Biochemist: The target is YbeY, an endoribonuclease from a gammaproteobacterium, and the binder is a 68-residue miniprotein.

Target sequence: MKIAAEIQFASSSQDLPSESDIEDWIRETLCEGGRDRAELTIRVVDEEEITSLNSRYRHCNSPTDVLAFPHQLPGEIETDLLGDVVVCAGVVNEQAIKYQVDRQAHWARIIAHGILHLLGFDHEQPQSTLVMETAESAILSRLGLRHPELHGHAS

Starting binder: EEIDEEVEELIKFLELIANNGFFSRRARKLFEFFERNEDDEGDREEAIEIAADFVKRYKNGDFVVYAR

Structure prediction before any mutation:
Amino acid sequence: MKIAAEIQFASSSQDLPSESDIEDWIRETLCEGGRDRAELTIRVVDEEEITSLNSRYRHCNSPTDVLAFPHQLPGEIETDLLGDVVVCAGVVNEQAIKYQVDRQAHWARIIAHGILHLLGFDHEQPQSTLVMETAESAILSRLGLRHPELHGHAS
Amino acid sequence: EEIDEEVEELIKFLELIANNGFFSRRARKLFEFFERNEDDEGDREEAIEIAADFVKRYKNGDFVVYAR
């Protein structure tokens, strides 16, 4: 497996996952997606930057937890580049608290979700939603993580 | 091999994008594509059109983006 991942910490938050944890999540997600070669960027930001991106590219004037930008280069350019995932630390940390989810599990799910979009997964229909959520569940399970939305609350 | 003035101006603009955001890897891939296609005038013209389209979409905020 040959992965070129750039992890950019552009957040003032003190509650960030380690670079090595993010690398593990990237590797497991790419494995689930059937990729043994990839290039991508994970950028961790605060609410101002992600709101600006959300406004510019989705026309929503609010923060969000994650945005995924496929590379969108033409087919003439052969590349292993997937694109970029931008994650808002404050939103993800607040969600983990609000929904009583283990912080590591929530971060891993959010980053995996973004990478799966770069790999062509979507959730526009019930079948594609099931496929994407099944992949997310498998990824987190292999990482030893459990997320209520994927693995249920019935414990 | 000599670089056309039009290509130089386009490359300078792509470098500006790379310095001001996280799209720098896309700019790098476009530079590499230019280099691989320098030997054919048709391929060079196509590479210019591809880069110009990318710049236009970047300026207009016209990229596909996914949210959760």

What is the site like?

Structural biologist: It spans strands, helices and a long loop of the target, with acidic E39 and D84, aromatic Y57 and F69, and aliphatic L73 and I77. Every structure and outcome here is a prediction, with no binding measurements behind it.

Biochemist: The first candidate swaps I to V at position 50 and K to E at position 59, both in the binder's third helix. What happens?

Structural biologist: I50 rests on target P74, and K59 makes a backbone hydrogen bond to target R56. The score is essentially unchanged, so the start remains the reference. V50 still reaches P74, while E59 only grazes R56.

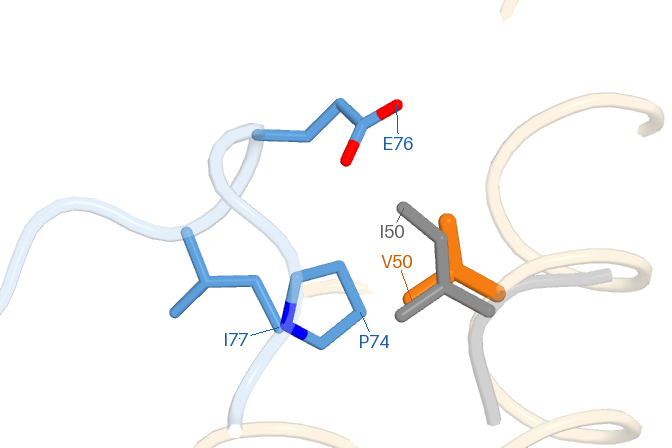
I to V at position 50 near target P74, E76 and I77, with the old side chain gray, the new one orange and the target blue. The close-ups each come from a single predicted structure, whose polar contacts are dashed; the text goes by what most predictions agree on, which may be fewer bonds.

Biochemist: And L to M at position 30, in the second helix?

Structural biologist: L30 lies against target L73 and I77. This candidate ties with the reference. Methionine keeps both contacts, so another flexible hydrophobic residue seems to serve equally well.

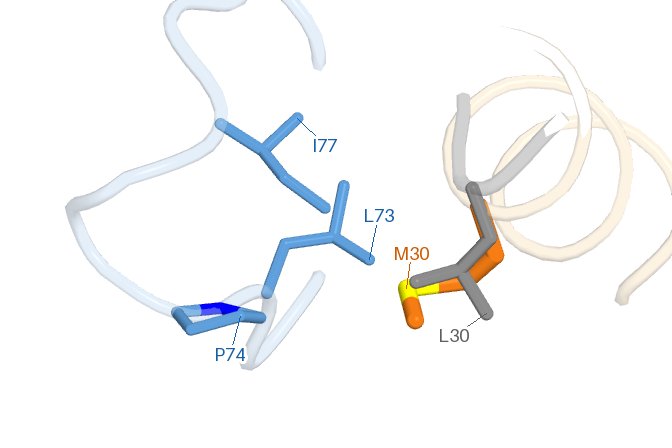
L to M at position 30, with target L73, P74 and I77.

Biochemist: What about E to V at position 46?

Structural biologist: E46, in the third helix, sits near the like-charged target E76. The score hardly moves. Valine removes the repulsion but scarcely reaches E76, and binder R57 loses its hydrogen bond to the backbone of target Q72.

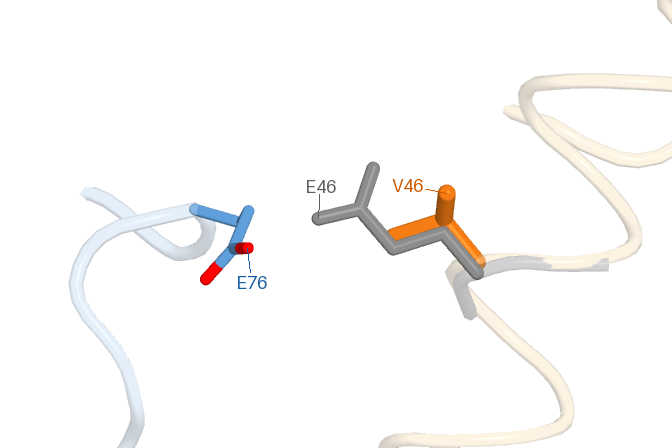
E to V at position 46, with target E76.

Biochemist: Suppose we take K to M at position 59.

Structural biologist: That is the lysine whose backbone bonds to target R56, and the result is level with the reference. M59 only brushes R56, so the bond appears dispensable.

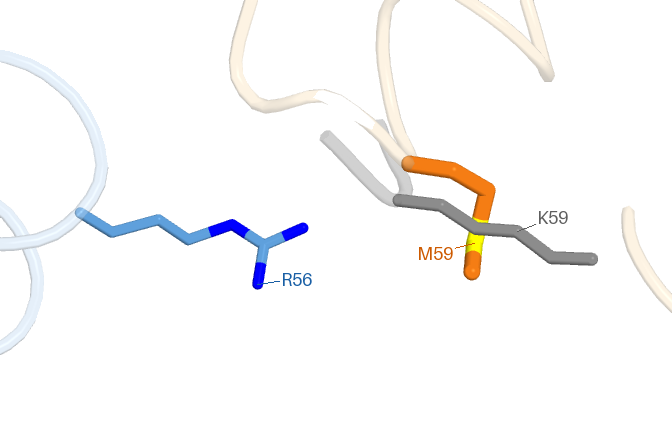
K to M at position 59, with target R56.

Biochemist: How do F to E at position 23 and A to Q at position 67 fare together?

Structural biologist: Both are loop residues: F23 leans on target Y57 and F69, and A67 on target R58. By the score, the pair is inferior. E23 hydrogen-bonds to Y57 and Q67 to R58, but binder R26 loses its bonds to the backbone of target F69 and H71. Giving up aromatic packing may be the cost, though the swaps aren't separated.

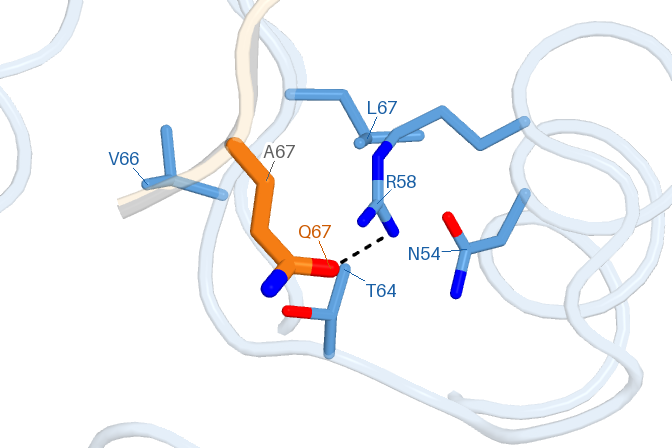
A to Q at position 67, with target R58, T64 and L67.

Biochemist: In the binder's tail, what about F to W at position 63 with Y to P at position 66?

Structural biologist: F63 touches target Y57 and Q72. Y66 pairs backbone to backbone with target A68 and contacts P70 and H117. This candidate is inferior to the reference. W63 retains only Q72, P66 moves over to target Y57, R58, L67 and F69, and binder A67 takes over the pairing. Proline has no amide hydrogen to donate, which may explain why the tail slips by a residue.

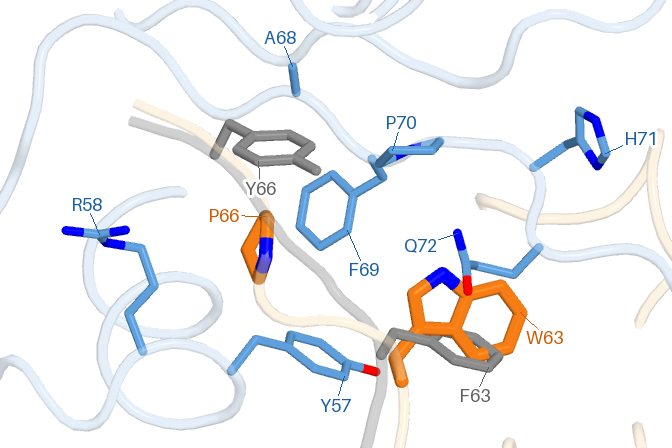
Y to P at position 66 and F to W at position 63, with target Y57, A68, F69 and Q72.

Biochemist: Take K to Y at position 29 with I to F at position 50.

Structural biologist: K29, in the second helix, forms a salt bridge with target E39 and touches L73; I50 sits on target P74. The score rates this candidate superior, and it becomes the reference. Y29 hydrogen-bonds to target E39 and T79 and nestles among L73, I77 and L81, while F50 covers P74 and E76. The rings probably bury more of the target loop, but neither can be credited alone.

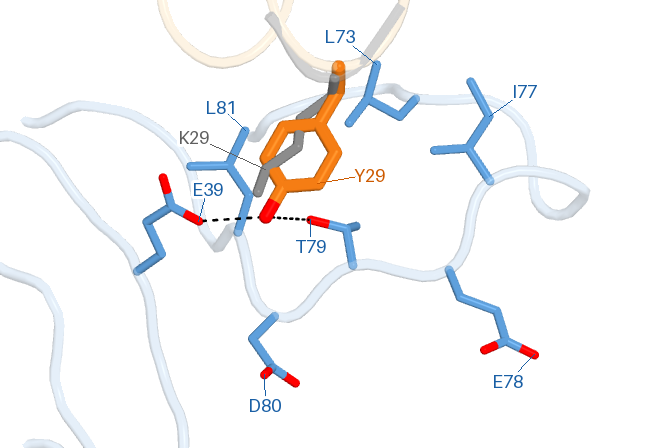
K to Y at position 29, with target E39, L73, I77, T79 and L81.

Biochemist: What does A to E at position 67 do?

Structural biologist: A67 now touches target R58, and its backbone bonds to target H117. The score shows no real difference. E67 adds a salt bridge to R58 and a hydrogen bond to target T64, perhaps offset by the cost of stripping water from these groups.

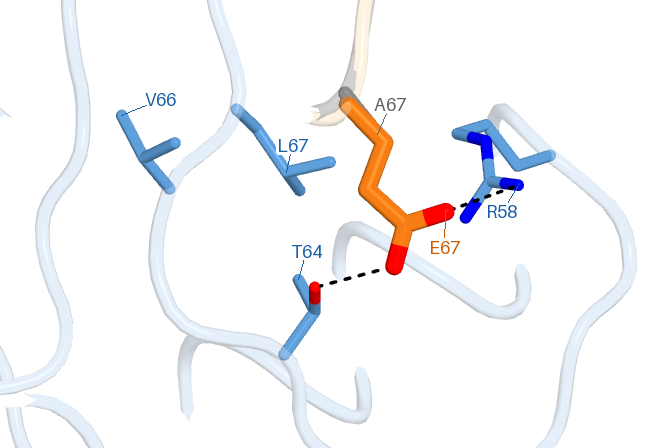
A to E at position 67, with target R58 and T64.

Biochemist: And F to W at position 63 with V to H at position 64?

Structural biologist: F63 rests on target Y57; V64 contacts target P70 and Q72, with a backbone bond to the latter. The candidate matches the reference. W63 extends to target F69 and Q72, while H64 keeps only the backbone bond. Tryptophan seems tolerated here, which casts further suspicion on the earlier proline.

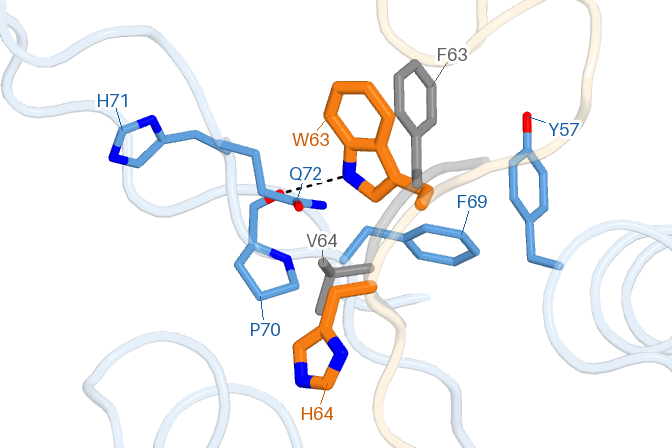
F to W at position 63 and V to H at position 64, with target Y57, F69, P70 and Q72.

Biochemist: How about R to F at position 25?

Structural biologist: R25, in the second helix, forms salt bridges with target E6 and E39 and touches L81. The swap proves inferior by the score. F25 lies against target E6, E39 and L40, and binder Y29 loses its hydrogen bond to E39. A neutral ring is probably a poor partner for these carboxylates.

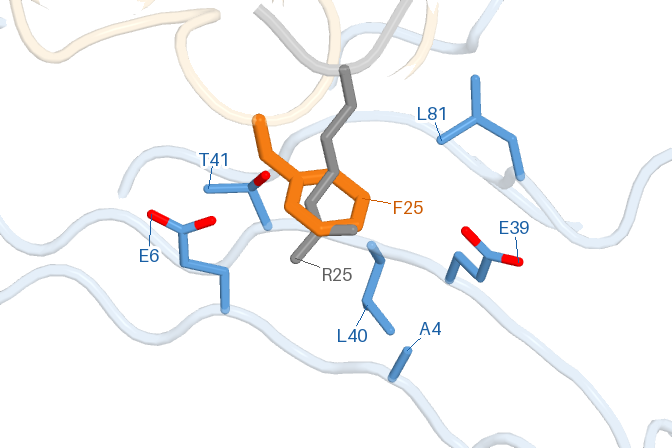
R to F at position 25, with target E6, E39, L40 and L81.

Biochemist: Consider E to R at position 46 with V to R at position 64.

Structural biologist: E46 still faces target E76, and V64 still contacts target P70 and Q72. Together the swaps are superior by the score and carry into a new reference. R46 turns repulsion into a salt bridge, while R64 preserves valine's contacts. Charge reversal is a plausible cause, though neither arginine is tested alone.

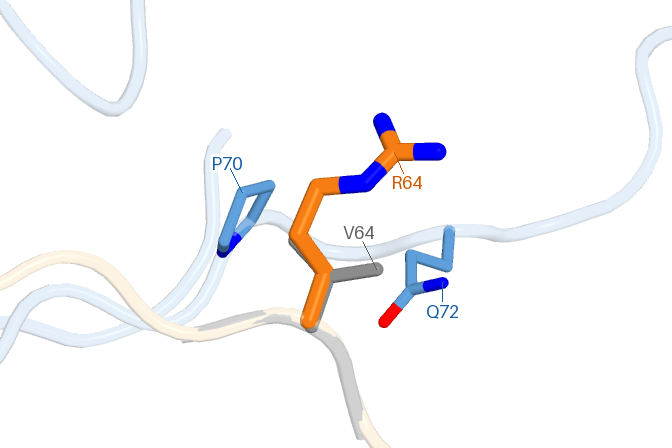
V to R at position 64, with target P70 and Q72.

Biochemist: What of L to E at position 30?

Structural biologist: The leucine sits against target L73 and I77. This candidate comes out far inferior. E30 makes only faint contact with L73, and binder Y29 loses target I77. Since methionine is tolerated, the likely trouble is a charge on a hydrophobic patch.

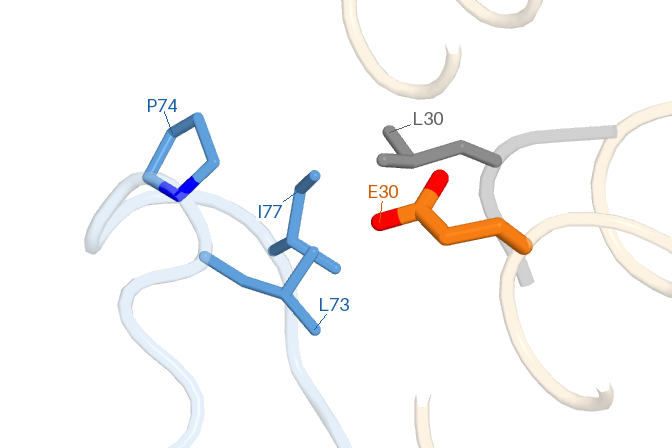
L to E at position 30, with target L73, P74 and I77.

Biochemist: And R to A at position 26?

Structural biologist: From the second helix, R26 hydrogen-bonds to the backbone of target F69, P70 and H71 and forms a salt bridge with D84. The score marks alanine as inferior. A26 touches only target L73, and losing that polar network probably explains the drop.

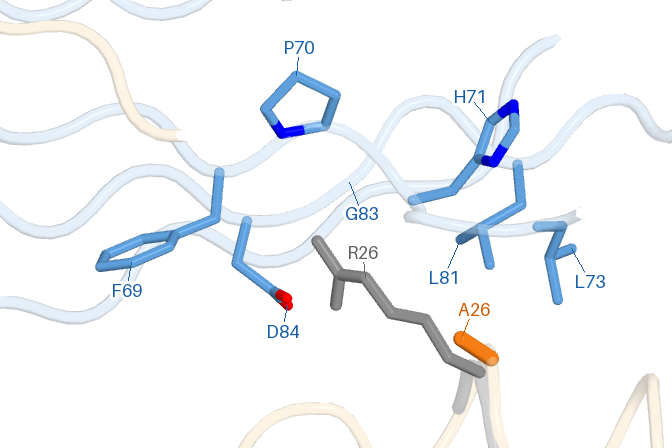
R to A at position 26, with target F69, P70, H71, L73 and D84.

Biochemist: What happens with F to V at position 22?

Structural biologist: This loop phenylalanine contacts target R43, L53, F69, D84 and V86. Valine is superior by the score and joins the reference. It keeps R43, D84 and V86, while binder F23 gains target L53 and binder G21 makes a backbone bond to target Q8. The smaller side chain may let the loop settle more comfortably.

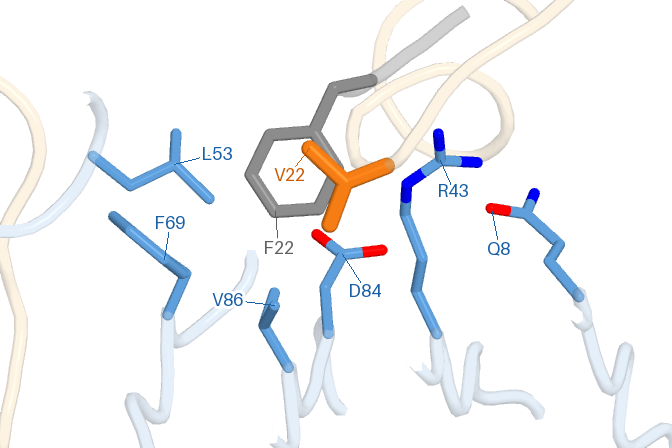
F to V at position 22, with target R43, L53, F69, D84 and V86.

Biochemist: How does A to G at position 67 compare?

Structural biologist: A67 touches target R58 and bonds through its backbone to H117. The two designs are on a par. Glycine gives up R58 but makes backbone bonds to target H117 and H123, suggesting this side chain matters little.

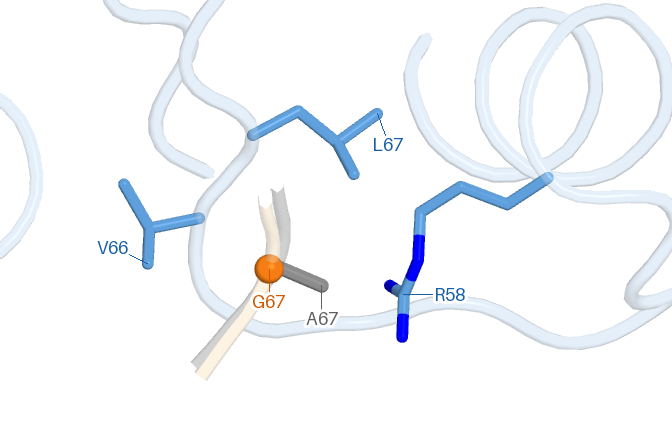
A to G at position 67, with target R58, V66 and L67.

Biochemist: What about K to R at position 12 with G to P at position 21?

Structural biologist: K12, in the first helix, has no lasting target contact; G21 has its backbone bond to target Q8. By the score this pair is far inferior. R12 also stays clear of the target. P21 keeps the bond and touches target R43, but binder V22 loses R43 and binder F23 loses target L53. Proline may distort the loop, although these modest shifts don't fully explain so large a drop.

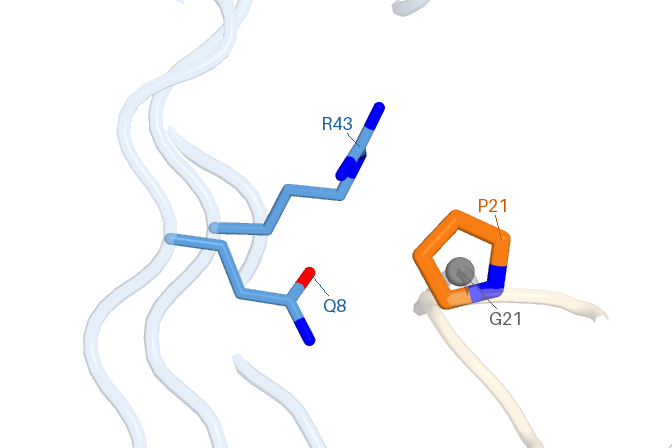
G to P at position 21, with target Q8 and R43.

Biochemist: And R to K at position 25 with F to E at position 63?

Structural biologist: R25 now pairs with target E39 and touches L81, and F63 rests on target Y57. The score stays about even. K25 forms salt bridges with target E6 and E39, and E63 still contacts Y57. Lysine apparently supplies the charge that phenylalanine lacks.

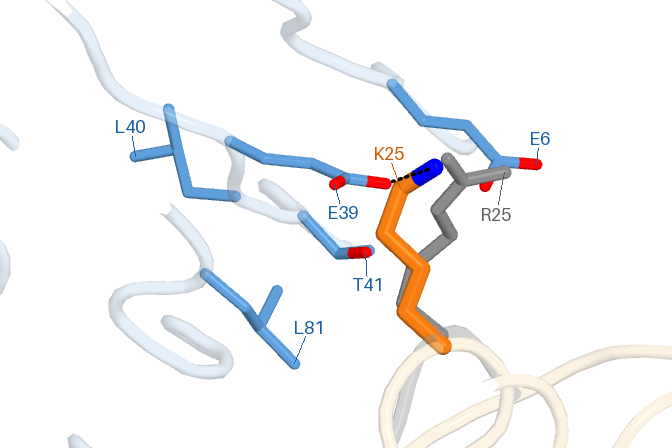
R to K at position 25, with target E6, E39 and L81.

Biochemist: Which design is best overall?

Structural biologist: The one carrying V22, Y29, R46, F50 and R64. It is far superior to the start by the score, with a confidently predicted interface, although R46 now touches target E76 without the salt bridge.

Final binder: EEIDEEVEELIKFLELIANNGVFSRRARYLFEFFERNEDDEGDRERAIEFAADFVKRYKNGDFRVYAR

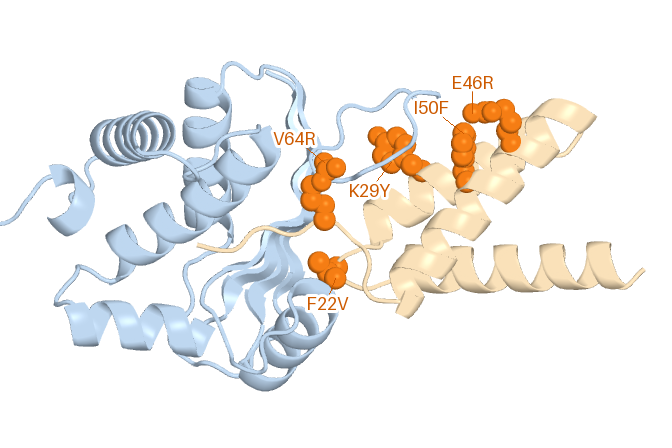
The final complex, with the target pale blue, the binder pale orange and side chains that differ from the start as orange spheres.

Biochemist: So what does this target want from a binder?

Structural biologist: The predictions favor a second helix with a positive residue at 25 for target E39, arginine at 26 for target D84 and the nearby backbone, and a hydrophobic residue at 30 for target L73. They also favor valine over phenylalanine at 22 and, as pairs, Y29 with F50 and R46 with R64. Binder F23 and the backbone pairing of Y66 look worth keeping, while positions 59, 63 and 67 seem permissive. They argue against glutamate at 30, alanine at 26 and phenylalanine at 25 and, less certainly because those swaps have partners, glutamate at 23 and proline at 21 or 66.